Our target was a Lar family restriction alleviation protein from Massiliimalia timonensis: MKTNKLFSCPFCGGQAELKQVNVYGRCGYRVTCTKCHCSTNLIATGINILNNEEITTEVAQNRAVSLWQKRTKQSIIQKRC

We started from this antibody Fv: VH: QVQLVQSGAEVKKPGSSVKVSCKASGGTLSNSLVSWVRQAPGQGLEWMGWILPVNGTTNYAQKFQGRVIITADESSNTAYMELNSLKSEDTAVYYCAKVEVFKNGDGYFPDADGPPIWGQGTMVTVSS VL: DIVLTQTPLSLPVSLGDQASISCRSSQSLLGSGGQDYFHWYLQKPGQSPKLLIYKVSNRASGVPDRFSGSGSGTDFTLKISRVEAEDLGVYFCSQYGGGYRPTFGAGTKLELK

Predicted complex (target, then binder):
Amino acid sequence: MKTNKLFSCPFCGGQAELKQVNVYGRCGYRVTCTKCHCSTNLIATGINILNNEEITTEVAQNRAVSLWQKRTKQSIIQKRC
Amino acid sequence: QVQLVQSGAEVKKPGSSVKVSCKASGGTLSNSLVSWVRQAPGQGLEWMGWILPVNGTTNYAQKFQGRVIITADESSNTAYMELNSLKSEDTAVYYCAKVEVFKNGDGYFPDADGPPIWGQGTMVTVSS
Amino acid sequence: DIVLTQTPLSLPVSLGDQASISCRSSQSLLGSGGQDYFHWYLQKPGQSPKLLIYKVSNRASGVPDRFSGSGSGTDFTLKISRVEAEDLGVYFCSQYGGGYRPTFGAGTKLELK
């Protein structure tokens, strides 16, 4: 799947990147601004034990990108610069 | 340093019930998933169900659905497994085991890098 | 539920031998929440199962490097390069995928000839 161009950071205008992170032994994904380091919440891969939903690599990446592209305070956590 | 300590051995008659306890020390059950697994003499391991103590959610193996009740008491840091309508085939060592869980949004995901911690086992003998 | 089939069920050895134990899954464990939860246990008489290998190939703390795990998908293997007396017992494979509904292999008894 192709990821469309990520919008610039809603806080500083900087370039964004999709990052892979280790989460309790699993891959996780978030989008992070390379300039001010604000980011989406982390989306972990795995199976949610409450509903058996499998969050694949593709699903996690797409959700992280979707959160970033919404450009709302709820979807993006800003850290002090 | 987390240890799971189970209640002592029990001898039961067919048709009765047993309730086995599993107390955590050196840590809390609130961020864990607690499973119950049994092993009949000379046999392999058989998963019975689990509980997520933080919200009381349970999941039971189909074989035990309707006969098993798994609970947790956060004030005593203890999980319980009750098995009803006992038969001689239920003679086994019963183990509790736990794994840490990661909360992400509204979901819970077991730790893949944290090995399960097992209790010492509880022998339950069902004889007529 | 996912069935794990171990072979052999009994493995007689001499001390110093190489030993190999297979575990086959009825469904592929590839993907998220699959083989990341595939583990091997050793159970000695009168004891609870002890974790040996987790996530297919990672040795648990204190496990000697003569133990190795490998495999993917449906086929997994535990190898012991040189069997020692303390290695005798019953080996179980396990999986925790499919919504964290564990299943276990029937076990392989490693015993002296």
């Amino acid at each position: 799947m192709k990821t469309n161009k990520l919008f610039s950071c809603p806080f500083c205008g900087g370039q964004a990147e999709l990052k892979q992170v280790n989460v309790y032994g699993r891959c996780g994904y978030r989008v992070t601004c390379t300039k001010c380091h604000c980011s989406t919440n982390l989306i972990a891969t795995g199976i949610n034990i409450l509903n058996n939903e499998e969050i694949t690599t593709e699903v996690a990446q797409n959700r992280a990108v979707s959160l970033w592209q919404k450009r709302t305070k709820q979807s993006i956590i800003q850290k002090r610069c | 340093q987390v240890q799971l300590v189970q209640s002592g051995a029990e001898v039961k008659k067919p048709g009765s019930s047993v309730k086995v306890s599993c107390k955590a020390s050196g840590g809390t059950l609130s961020n864990s998933l607690v499973s119950w697994v049994r092993q009949a003499p000379g046999q392999g391991l058989e998963w019975m169900g689990w509980i997520l103590p933080v919200n009381g959610t349970t999941n039971y193996a189909q074989k035990f659905q309707g006969r098993v009740i798994i609970t947790a008491d956060e004030s005593s840091n203890t999980a319980y497994m009750e098995l009803n309508s006992l038969k001689s085939e239920d003679t086994a060592v019963y183990y509790c085991a736990k794994v840490e869980v990661f909360k992400n949004g509204d979901g819970y995901f077991p730790d893949a890098d944290g090995p399960p911690i097992w209790g010492q086992g509880t022998m339950v003998t069902v004889s007529s | 539920d996912i069935v794990l089939t171990q072979t052999p069920l009994s493995l007689p050895v001499s001390l110093g031998d190489q030993a190999s134990i297979s575990c086959r899954s009825s469904q592929s464990l590839l993907g998220s929440g699959g083989q990341d939860y595939f583990h091997w246990y050793l159970q000695k008489p009168g004891q609870s199962p002890k974790l040996l290998i987790y996530k297919v190939s990672n040795r648990a703390s204190g496990v000697p490097d003569r133990f190795s795990g490998s495999g993917s998908g449906t086929d997994f293997t535990l190898k012991i390069s040189r069997v020692e007396a303390e290695d005798l017992g019953v080996y179980f494979c396990s999986q925790y995928g499919g919504g964290y509904r564990p299943t276990f292999g029937a076990g392989t008894k490693l015993e002296l000839k």

Numbering is sequential along each chain. Binder residues carry VH or VL, and residues without a prefix belong to the target. The site took in V23 to R26, much of L42 to L50, and I55, with CDR-H3 making most of the contacts. All structures and binding outcomes here were computed, and none was measured.

We began in CDR-L1 with VL S32->R. The serine lay against T45 and G46 and hydrogen-bonded to the I55 backbone. Following the change, the modelled complex was about equally stable, so the starting design remained the incumbent, our best so far. Arginine reached I47 and hydrogen-bonded with N52 and E54, apparently an even trade.

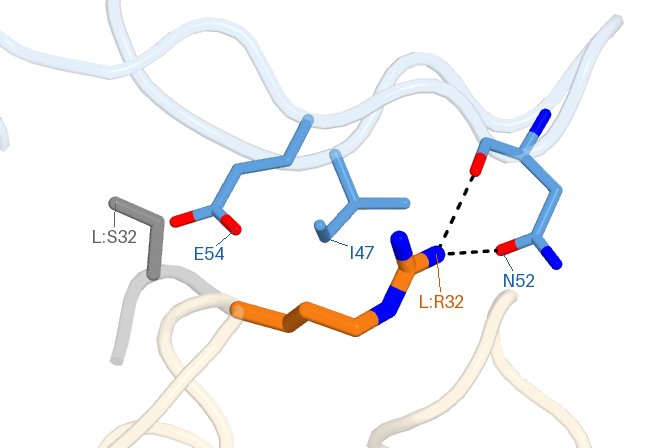
VL S32->R near I47, N52 and E54, with the old binder overlaid on the new pose, the old side chain gray, the new orange and target residues blue. Only one of the repeated predictions is pictured each time, with dashes for its possible hydrogen bonds; a bond that most other predictions lack is treated as absent in the text.

Next came VH Y108->H in CDR-H3. The tyrosine rested on I49 and L50, its backbone hydrogen-bonding to N48 and I49. The variant was predicted to engage the target less strongly than the incumbent did. It could not be placed reliably, but a smaller, more polar ring plausibly suited those hydrophobic side chains less well.

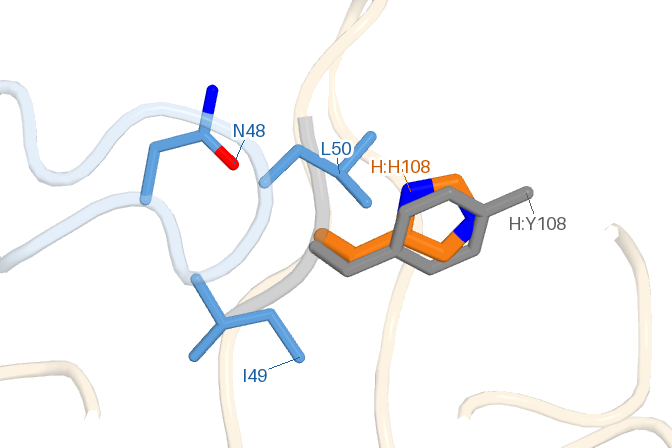
VH Y108->H beside N48, I49 and L50.

VH P110->L replaced a proline that touched I49 and made a backbone hydrogen bond to R26. Due to this change, the predicted interaction was reinforced, and the variant became the incumbent. Leucine kept I49 but lost the hydrogen bond. Among other shifts, VH V101 met I49 and VH F102 left V23 and Y24 for R26. Removing proline's constraint may have let the loop settle better.

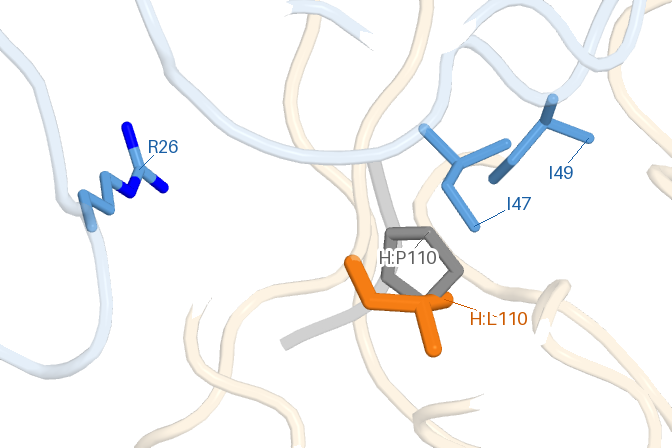
VH P110->L with R26, I47 and I49.

In CDR-L3, VL G97->N altered a glycine that grazed I47. The computed verdict was no real difference from the incumbent, which stayed. Asparagine also only grazed I47, seemingly adding little.

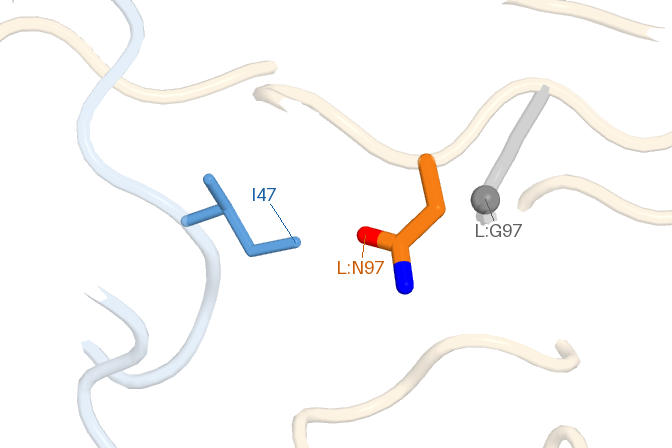
VL G97->N beside I47.

One step paired VH V101->R with VH Y108->E. Both old residues touched I49, and the tyrosine also met N48 and L50. Of the two designs, the better predicted binder was the incumbent, by far. No dependable pose emerged. Charges beside a hydrophobic patch were probably costly, though their separate effects were unresolved.

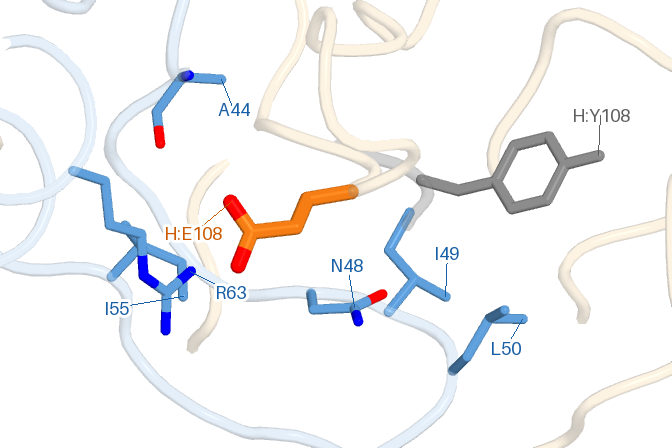
VH Y108->E, overlaid on the earlier design's pose, near N48, I49 and L50.

VL G99->P replaced a glycine lightly touching I47 and N52. Think of this one as a downgrade to predicted binding. Proline made firmer contact with I47, so the contacts did not explain the loss; perhaps CDR-L3 needed glycine's flexibility.

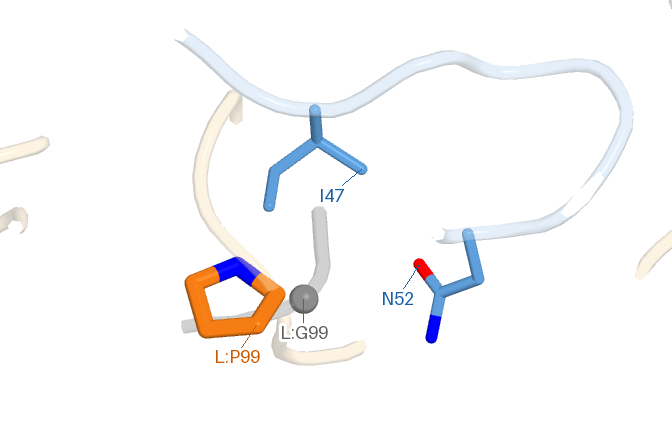
VL G99->P with I47 and N52.

VH L33->Q, VH D111->G and VL G99->F came together. The leucine brushed I49, the aspartate formed a salt bridge with R26, and the glycine skimmed I47 and N52. Following these changes, the modelled complex was far less stable. Glutamine still brushed I49 and phenylalanine met I47, N52 and E54, but the salt bridge vanished, along with packing elsewhere against A44 and Y24. Those losses may have outweighed the gains.

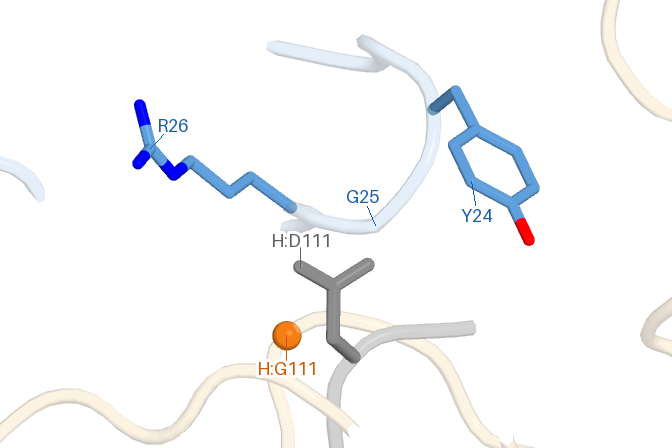
VH D111->G near Y24, G25 and R26.

VL G34->R added a side chain where there had been no lasting contact. The variant was predicted to engage the target about as strongly as the incumbent, and was not kept. Arginine formed a salt bridge with E54, whose benefit was perhaps offset by the cost of shedding water.

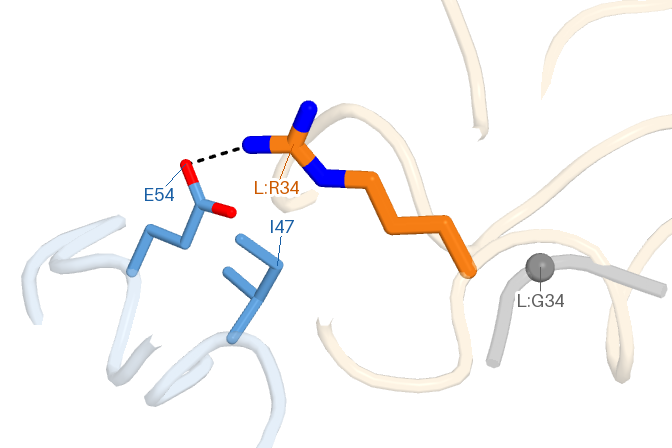
VL G34->R with I47 and E54.

Then came VH G107->K, VH F109->S and VH D113->F. The glycine grazed N48, the phenylalanine nestled among A44, G46, I47, N48 and I55, and the aspartate leaned on Y24. Due to these changes, the predicted interaction was severely undermined. The variant had no trustworthy pose. Losing the aromatic ring was a plausible cause, though it was not tested alone.

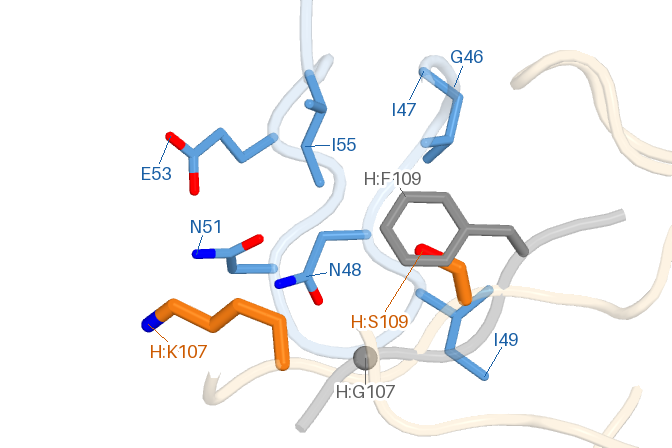
VH F109->S and VH G107->K near G46, I47, N48 and I55.

Another step combined VH F109->Y, at that same phenylalanine, with VH A112->K and VL Y100->F. The alanine shared a backbone hydrogen bond with G25, and the VL tyrosine touched I49. The computed verdict was a regression from the incumbent. Both new rings contacted I47 and N48, but lysine only skimmed C27 and T45. Losing the G25 bond and the salt bridge to R26 may have mattered.

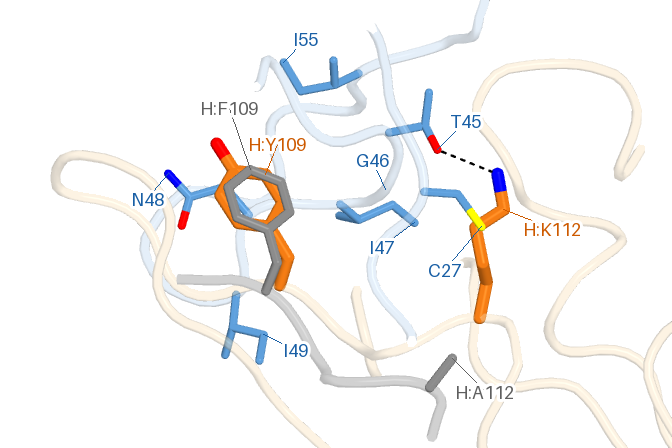
VH F109->Y and VH A112->K with C27, T45, I47, N48 and I55.

VH D111->N, VH D113->Y and VL Y100->Q replaced residues contacting R26, Y24 and I49, respectively. Between incumbent and variant, the prediction strongly favored the incumbent. Asparagine held R26 through hydrogen bonds in place of the salt bridge, tyrosine lay on G25, and glutamine found no steady partner. VH V101 also left I49, so poorer coverage of that isoleucine possibly contributed.

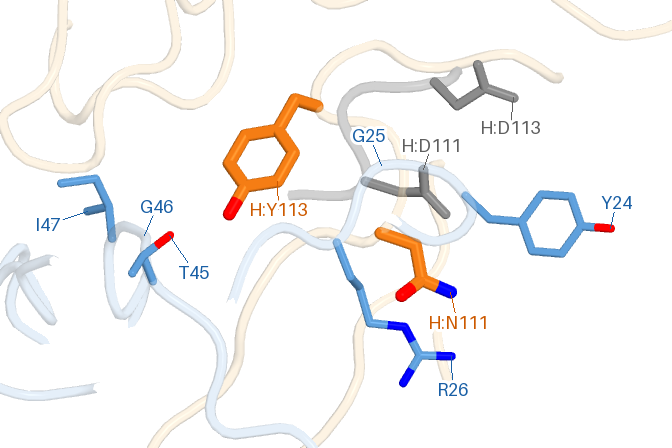
VH D111->N and VH D113->Y near Y24, G25 and R26.

VH V101->Q changed only the valine resting against I49. Think of it as a large downgrade to expected binding. The new contacts could not be assigned with confidence. Together with the earlier arginine variant, this suggested that the position suited a compact hydrophobic side chain over a long polar one.

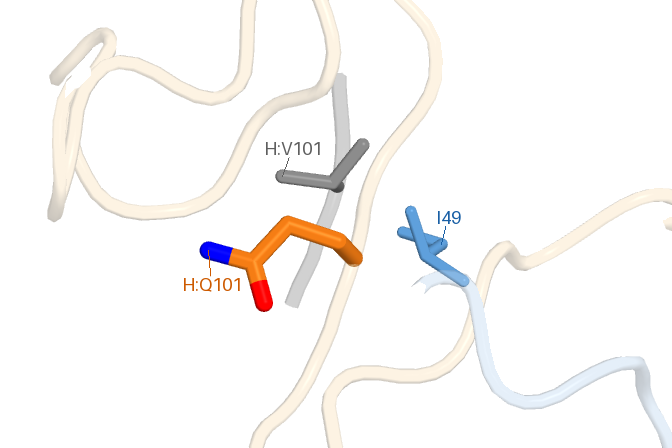
VH V101->Q beside I49.

Next, VH N104->V and VH G107->D accompanied a repeat of VL G97->N. The old asparagine hydrogen-bonded to the L42 and A44 backbones, while the glycines grazed N48 and I47, respectively. Following these changes, the modelled complex was more stable, and all three entered the incumbent. Valine lay against L42 and A44, and aspartate hydrogen-bonded to N48. R26 lost its salt bridge but gained hydrogen bonds with VL Y37 and the VH L110 backbone. Since the VL change alone had been neutral, the gain probably involved one or both VH changes.

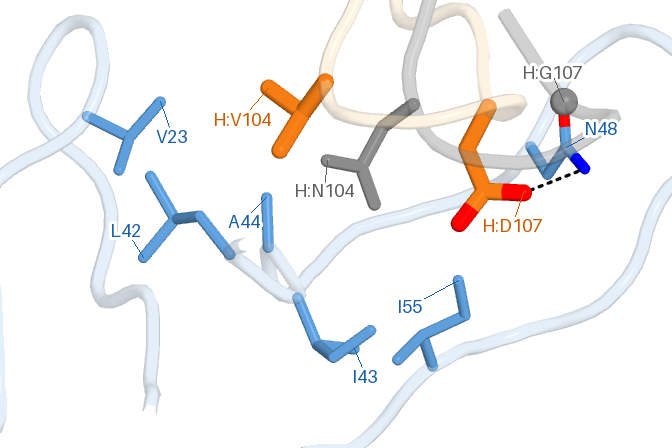
VH N104->V and VH G107->D with L42, A44 and N48.

VH F102->H came with VL G98->I. The phenylalanine touched Y24 and R26, and the glycine's backbone hydrogen-bonded to N52. This variant was predicted to engage the target more strongly than the incumbent did, and replaced it. Histidine kept Y24, while isoleucine merely brushed I47. The pair's benefit may have been indirect, since VH V104 gained V23 and Y24, and VL Y100 hydrogen-bonded to the I47 backbone.

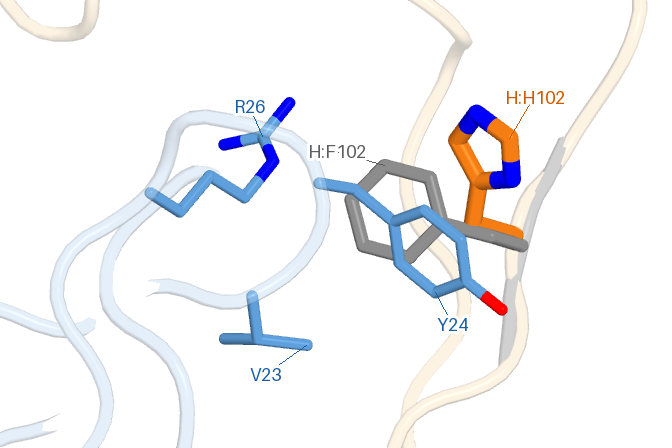
VH F102->H near V23, Y24 and R26.

VL Y37->L replaced the tyrosine that hydrogen-bonded to R26. The predicted interaction was essentially undisturbed, and the incumbent stayed. Leucine made no persistent contact, suggesting that the bond was dispensable.

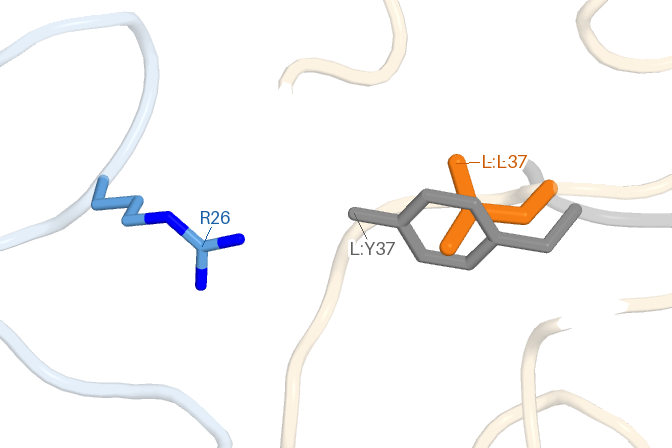
VL Y37->L with R26.

VH L33->K, VH D107->N and VL Y100->L were tried together. The leucine skimmed I49, the aspartate hydrogen-bonded to N48, and the tyrosine covered I47 and I49 while bonding to the I47 backbone. The computed verdict was a large regression from the incumbent. Asparagine preserved the N48 bond, lysine had no steady contact, and the new leucine kept the packing without the backbone bond. That missing bond or the added positive charge might have been responsible.

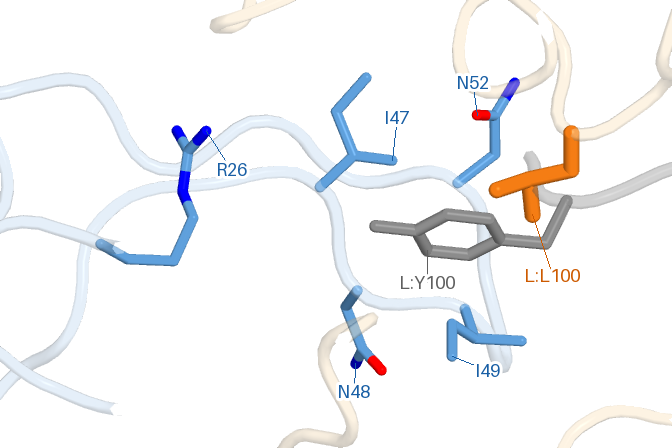
VL Y100->L near I47, I49 and N52.

The best design overall carried VH F102->H, VH N104->V, VH G107->D, VH P110->L, VL G97->N and VL G98->I. It was predicted to bind far better than the start, with moderate confidence in its modelled interface.

Its sequences were: VH: QVQLVQSGAEVKKPGSSVKVSCKASGGTLSNSLVSWVRQAPGQGLEWMGWILPVNGTTNYAQKFQGRVIITADESSNTAYMELNSLKSEDTAVYYCAKVEVHKVGDDYFLDADGPPIWGQGTMVTVSS VL: DIVLTQTPLSLPVSLGDQASISCRSSQSLLGSGGQDYFHWYLQKPGQSPKLLIYKVSNRASGVPDRFSGSGSGTDFTLKISRVEAEDLGVYFCSQYNIGYRPTFGAGTKLELK

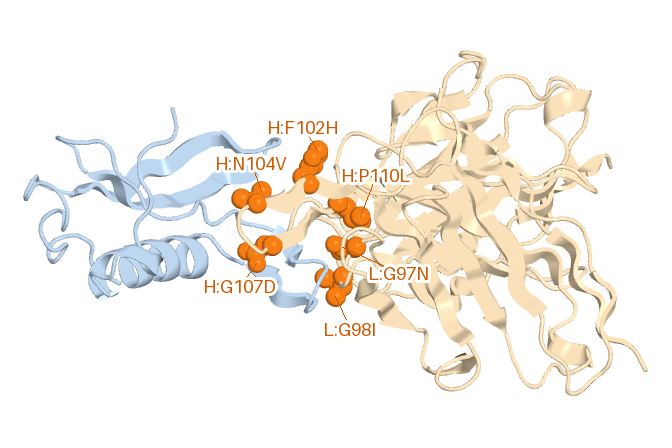
The whole final complex, with the target pale blue, the binder pale orange and side chains that differ from the start as orange spheres.

So what did this target want? The predictions favored hydrophobic cover for I47, I49 and L50. The clearest evidence was for compact valine at VH 101 and tyrosine at VH 108, whose backbone also bonded to N48 and I49. Leucine was preferred to proline at VH 110. Grouped changes gave more tentative support to phenylalanine at VH 109, tyrosine at VL 100, valine at VH 104, a hydrogen-bond partner for N48 at VH 107, and histidine at VH 102 paired with isoleucine at VL 98.

The predictions argued against polar or charged replacements at VH 101 and VH 108, and against proline at VL 99. Arginines reaching from CDR-L1 toward E54 made new contacts but brought no expected gain in binding.